# An antibody Fv against ribonuclease VapC19

The target is ribonuclease VapC19: MKLIDTTIAVDHLRGEPAAAVLLAELINNGEEIAASELVRFELLAGVRESELAALEAFFSAVVWTLVTEDIARIGGRLARRYRSSHRGIDDVDYLIAATAIVVDADLLTTNVRHFPMFPDLQPPY

The starting Fv, numbered sequentially along its heavy (H:) and light (L:) chains, is: VH: QVQLVQSGAEVKKPGSSVKVSCKASGYTFTDYLISWVRQAPGQGLEWIGGIIPRNGGTNYNAKFQGRVTITVDKSTTTAYMELSSLRSEDTAVYFCARSSYYGGFSRFDVWGQGTTVTVSS VL: DIQMTQSPSSLSASVGDRVTITCKASQSIDIALAWYQQKPGKAPKFLIYAADRLGSGVPDRFSGSGSGTDFTLTISSLQPEDFATYFCQQSYNGVRTFGQGTKLEIK

Folding the sequences together gives this model.
């Protein structure tokens, strides 16, 4: 199972070829593509009226994960640990990191600097 | 099936070097980090270092810095660990192991069978 | 760097016993802890990640707990195949450190 964040989703919706290749390869290999409902929130908050149909089609292809109590607790702990040393990290990033831990998914992001809790993390493209 | 298969046992003299190979199969080689871990007779596990096959980036345990070189050959999906200036205390079983570097905390989910290196004295 | 200390170094137990092994970090590693099982002459086998999450195919008699500096591996009812050496491993800052191991022997 692969967990995408908003950066991968935005790149795909903007027609970035590397994102299209990545998602096509995952589908062809039978991998599930998951995302947090927080990513759905971020995408809807930034969408234009003319983009809604494409966005909803994208949503139908993703396995959506809830923000559970377990995820909130781990996300809050990560935020307390990294907030002072890594000031550019949003609360959503901490909750996405917690989601990857809880569901045992590989996190896919182009914004690896926002995930210092994963020191080995590399961008997929 | 995912496998890491290592080269055979080695007997070396003090001051020489050893190079151990680790052939990976059954998965996308560039999607996983390869680490080297050793275990001296009757002792625990000691992490030596690791390599990211996609870009060749390495990270070494400070204890081995300057004596160890970890490399990959992507065309043969093989990792190598070379340890120089061998001493009798380098006698150990040397393992390669893989972990994902796309996310989550590091965990070594697949291990090679181990390579016994004996430094004679 | 971060040192990992296990206790006990060894213990004897009988099939069916509940066993607890501890691991202590020299500084907080949050939940960046894994557990491994190793039998003589074999490579280590992965058991637990993120302090408390079972690896695929690991029997549910194994459980992990803890965060920060103090961690525990529990085997709720020992089976004959569980007699082995157990290692904890931290991955908090990209450098990996193992505990010295706990040898679990048949009584």

All structures and binding effects described here are predictions, and none has been measured.

## Charged side chains and their neighbours

L:Y92G, applied to the starting design, is predicted to yield a far looser binder. In CDR-L3, L:Y92 lies against R81 of a target helix and hydrogen-bonds to it. Glycine can do neither and may also make the loop more flexible. The mutant cannot be placed reliably on the target, so the starting design remains the running best.

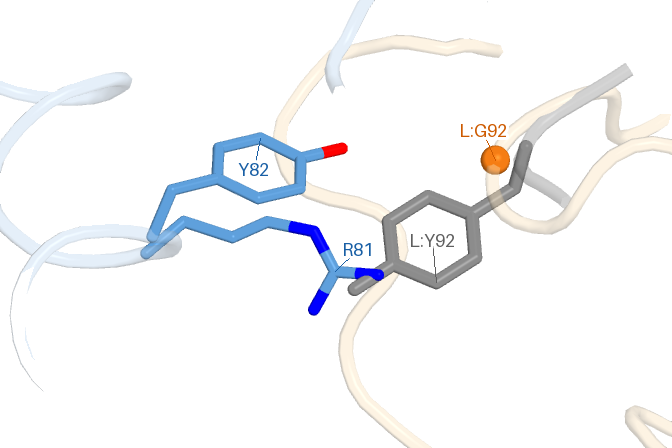
L:Y92G near target R81 and Y82, with the old side chain gray, the new one orange and target residues blue. The close-ups each come from a single predicted structure, whose polar contacts are dashed; the text counts only contacts that most of the models share.

Under H:G103R, the predicted affinity moves upward. The CDR-H3 glycine only grazes target L107, F118 and L121. Arginine lies along target D104, A105 and D106, forms salt bridges with both aspartates and hydrogen-bonds to the D104 backbone. A long cationic side chain seems well matched to this acidic patch, and the mutation is carried forward.

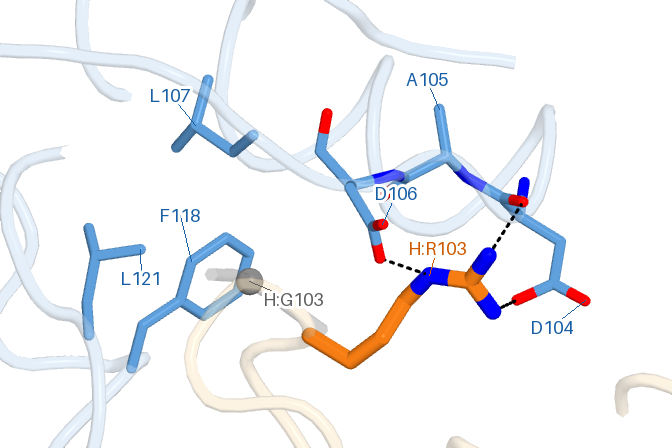
H:G103R with target D104, A105, D106, L107, F118 and L121.

For the L:R53Y mutant, binding is expected to deteriorate. In CDR-L2, L:R53 pairs with target D70 while resting on target I101 and V102. Tyrosine keeps both nonpolar contacts and adds target I74, but gives up the salt bridge. The charge pair apparently outweighs both the extra packing and the contacts gained elsewhere, so arginine stays.

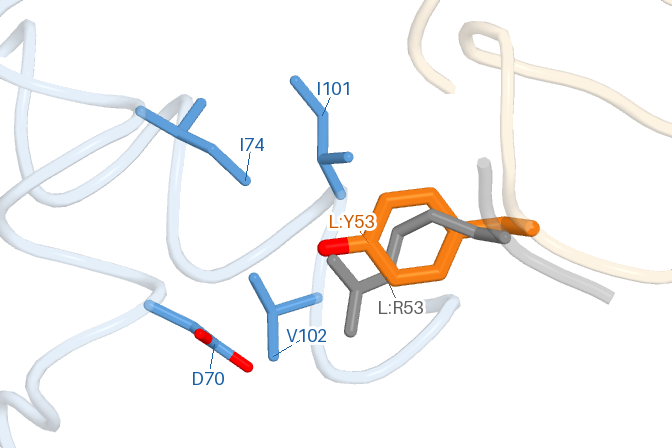
L:R53Y with target D70, I74, I101 and V102.

After H:R107W, the binder is predicted to hold the target far more loosely than the running best does. H:R107 gives CDR-H3 another salt bridge to target D104, which a bulky, neutral indole cannot replace. The mutant has no dependable bound model, so lost charge and poor fit cannot be told apart as causes. Arginine is retained.

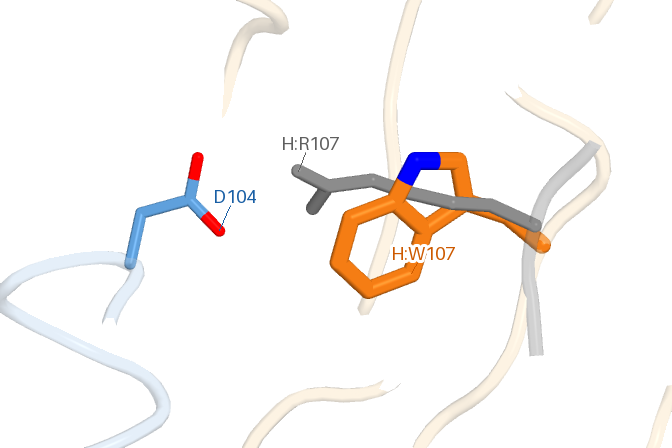
H:R107W laid onto the earlier design's pose, beside target D104.

The H:G104R mutant shows far poorer computed binding and is set aside. This CDR-H3 glycine makes only glancing contact with the target loop at M117, F118 and P119. How the mutant would sit is uncertain, but arginine plausibly finds too little room against this nonpolar stretch.

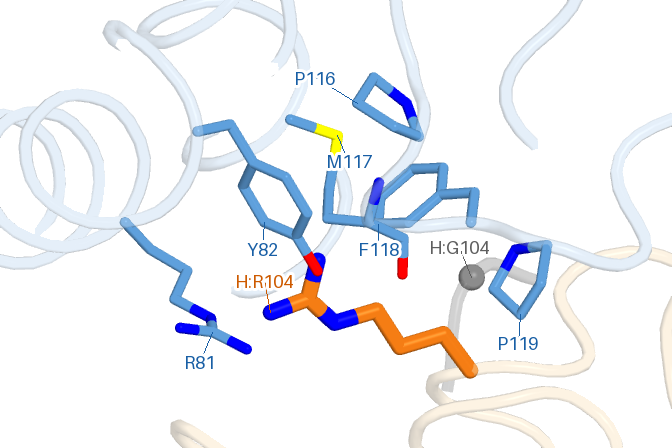
H:G104R laid onto the earlier design's pose, near target R81, Y82, M117, F118 and P119.

In predicted binding, the L:Y92D mutant is improved, and it becomes the running best. Aspartate exchanges the tyrosine's hydrogen bond and packing with target R81 for a salt bridge to the same residue. Together with the glycine result, this suggests that the position needs to engage R81, and that an opposite charge does so better than a ring.

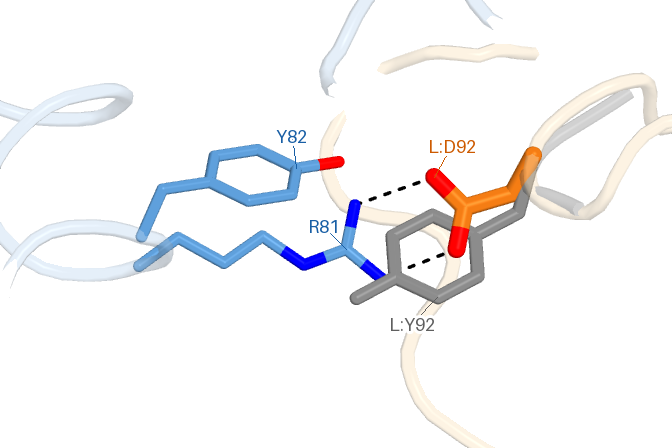
L:Y92D with target R81 and Y82.

## The surface around target I101

H:G104I is predicted to yield a far looser binder. Isoleucine reaches target I101, M117 and F118, but its neighbours pay for those contacts. H:F105 leaves target I101 and F118, and H:Y101 loses its backbone hydrogen bond to target Q122. Since charged and nonpolar replacements both fare badly, the loop probably depends on the small size or backbone freedom of glycine, which is kept.

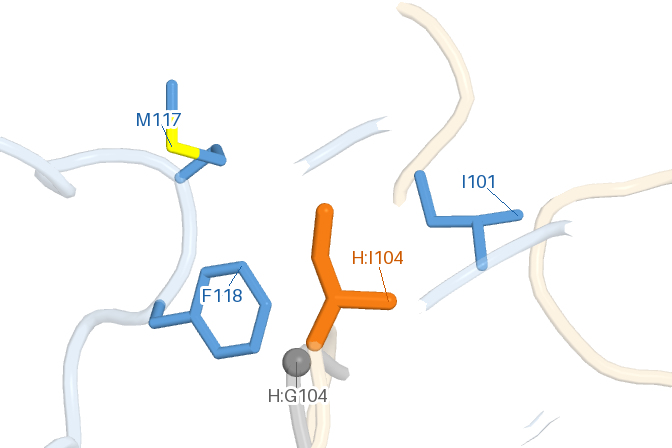
H:G104I with target I101, M117 and F118.

Under L:Y49F, the computed affinity moves downward. The framework residue L:Y49 rests against target I101 and D104 and hydrogen-bonds to the backbone of the former. Phenylalanine, lacking the hydroxyl, keeps only the D104 contact. Elsewhere, H:R54 loses its hydrogen bond to the target P123 backbone, and H:F105 parts from target F118. The hydroxyl may help seat the ring, and tyrosine stays.

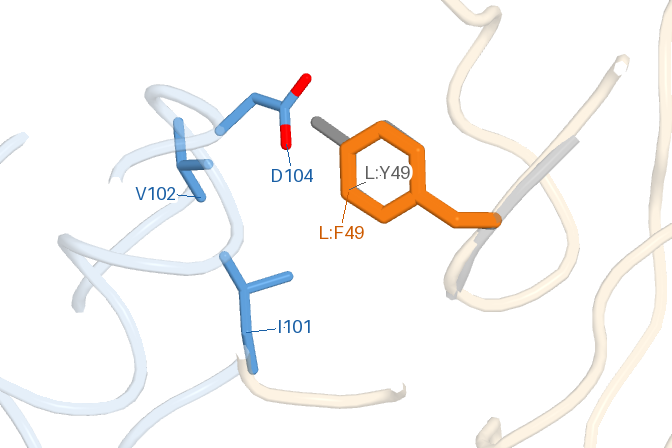
L:Y49F with target I101, V102 and D104.

## CDR-H3 and the target's C-terminal loop

For the H:Y101I mutant, binding is expected to improve. Isoleucine preserves the tyrosine's packing on target Q122 and the hydrogen bond between their backbones, while dropping the contact with target D120. No added contact explains the gain, although a smaller aliphatic side chain may fit this loop more easily. The mutation joins the running best.

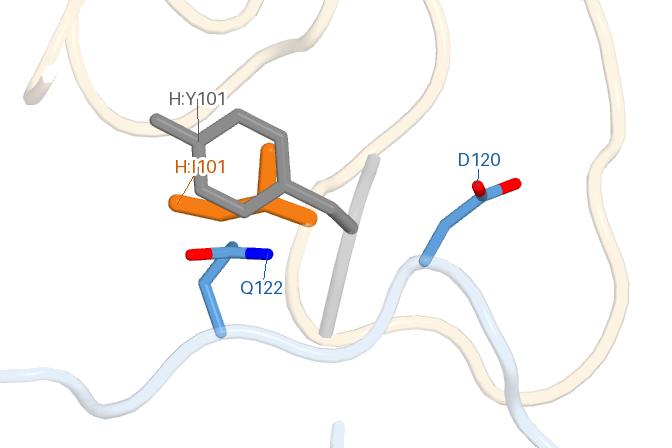
H:Y101I with target D120 and Q122.

After H:Y102K, the modelled binder holds on far more loosely than the running best does. The tyrosine spans D106 and L108 in a target strand and Q122 and P124 in the terminal loop. Lysine keeps the D106 contact and the backbone hydrogen bond with target L107, and meets target L121, but abandons the other three residues.

The losses extend to the H:I101 backbone bond and H:I52 packing at target Q122, and to the H:F105 contact with target F118. H:I101 newly touches target D120. The broad ring appears to organize this whole region, and it is retained.

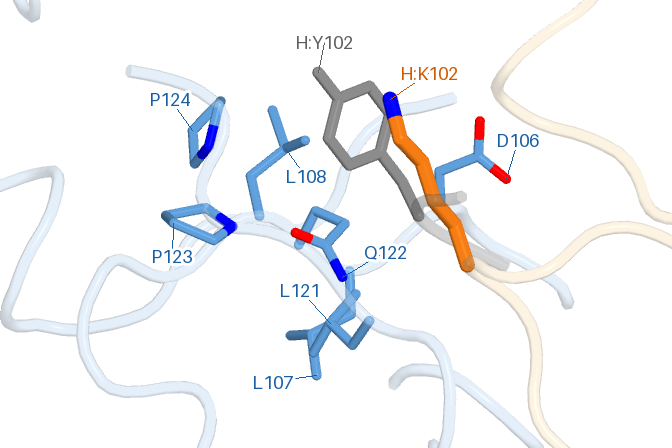
H:Y102K with target D106, L107, L108, L121, Q122 and P124.

## The light chain beside target P119 and D104

The L:S91T mutant shows better predicted binding and is carried forward. In CDR-L3, serine and threonine alike only brush target P119, so the contacts do not explain the gain. The added methyl group might steady the loop.

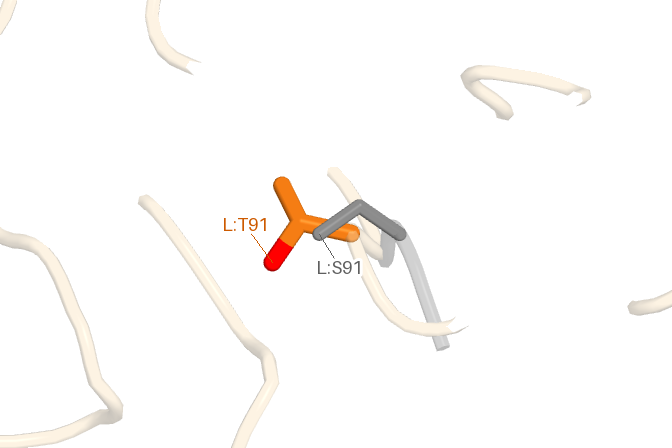
L:S91T, with no target residue close enough to be drawn.

In computed binding, the L:Y49W mutant is severely impaired. Tryptophan still lies against target I101 and D104, but the hydrogen bond to the I101 backbone disappears, as does the one from H:R103 to the D104 backbone. The larger ring probably disturbs its surroundings in addition to lacking the hydroxyl. The mutation is dropped.

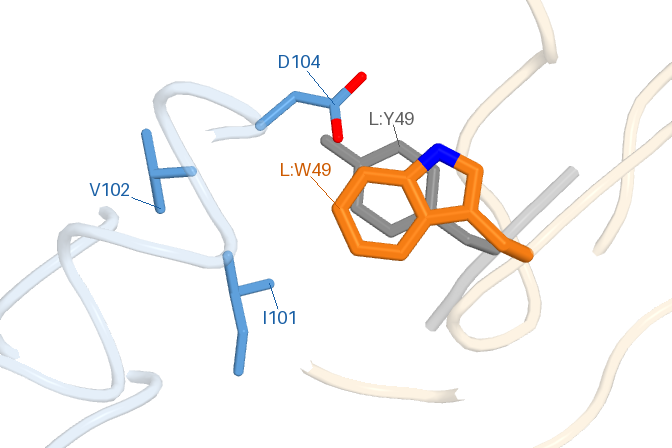
L:Y49W with target I101, V102 and D104.

L:N93T yields a binder predicted to be about equivalent to the running best. Either side chain at this CDR-L3 position merely skims target P119 and D120, leaving little contact to gain or lose. Asparagine remains.

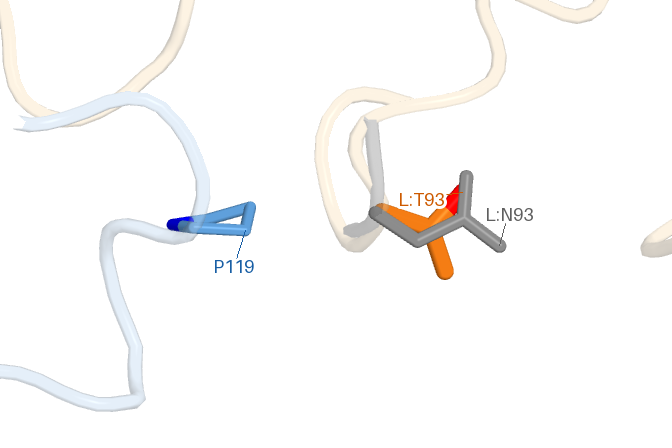
L:N93T beside target P119.

## Backbone contacts at target Q122 and I101

Under the reversion H:I101Y, the predicted affinity falls. Tyrosine makes the same backbone bond and packing contact with target Q122 as isoleucine, but H:I52 no longer touches that residue. The ring may subtly shift the local fit, consistent with the earlier comparison of these two residues. Isoleucine stays.

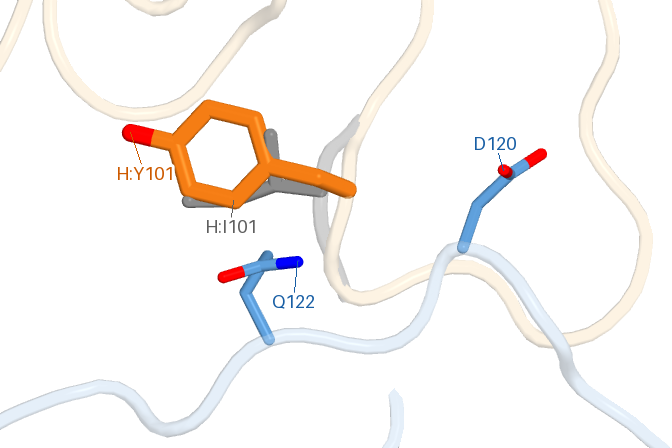
H:I101Y with target D120 and Q122.

For the H:I101M mutant, binding is expected to persist essentially unchanged. Methionine preserves both interactions with target Q122, which suggests that branched and unbranched nonpolar chains serve about equally here. The running best keeps isoleucine.

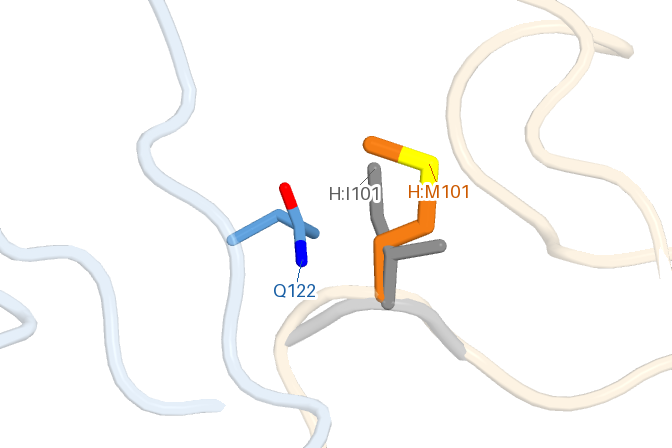
H:I101M beside target Q122.

After L:Y49K, the binder is predicted to grip the target more loosely than the running best does. Lysine retains the hydrogen bond to the target I101 backbone and the packing on I101 and D104, and even adds a salt bridge to D104. The contacts alone do not account for the decline. Ordering and partly desolvating a flexible, charged chain may cost more than the bridge returns, and tyrosine is kept.

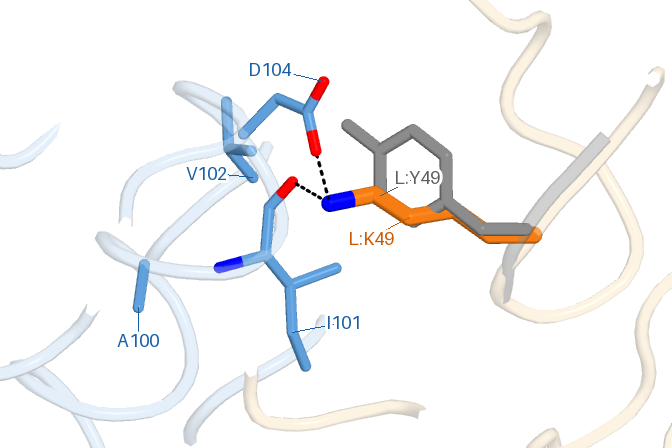
L:Y49K with target A100, I101, V102 and D104.

## The interface as a whole

The best design overall combines H:Y101I, H:G103R, L:S91T and L:Y92D, and is predicted to bind far better than the starting Fv.

Its sequence is: VH: QVQLVQSGAEVKKPGSSVKVSCKASGYTFTDYLISWVRQAPGQGLEWIGGIIPRNGGTNYNAKFQGRVTITVDKSTTTAYMELSSLRSEDTAVYFCARSSIYRGFSRFDVWGQGTTVTVSS VL: DIQMTQSPSSLSASVGDRVTITCKASQSIDIALAWYQQKPGKAPKFLIYAADRLGSGVPDRFSGSGSGTDFTLTISSLQPEDFATYFCQQTDNGVRTFGQGTKLEIK

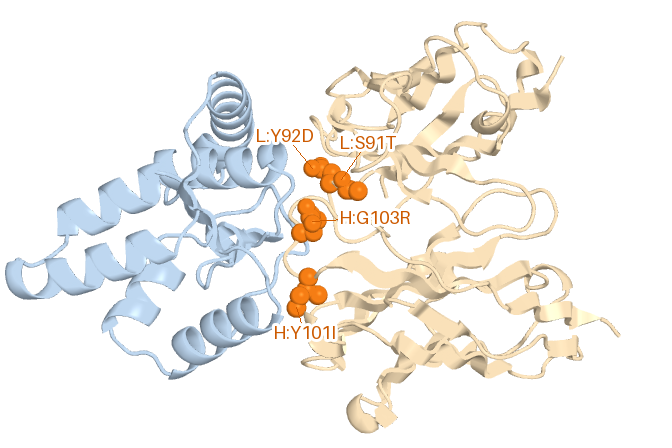
The final complex, with the target pale blue, the binder pale orange and the side chains that differ from the start as orange spheres.

The predictions favor a binder that complements the target's charges. Arginines at H:103 and H:107 meet target D104, with H:R103 also reaching D106. An arginine at L:53 pairs with target D70, and an aspartate at L:92 with target R81. The final model also links L:D30 to target R77 and L:R96 to target D120, although no mutant tests these pairs.

In CDR-H3, which bonds backbone to backbone with target L107 and Q122, the preferred residues are isoleucine or methionine at H:101, tyrosine at H:102 and glycine at H:104. In the light chain, the predictions favor the combined ring and hydroxyl of tyrosine at L:49 and threonine over serine at L:91, while L:93 accepts asparagine or threonine.

They disfavor bulk at H:104, aromatic replacements for L:R53 or H:R107, and removal of the side chain at L:92. They also disfavor lysine in place of H:Y102 or L:Y49, even though each has a target aspartate beside it.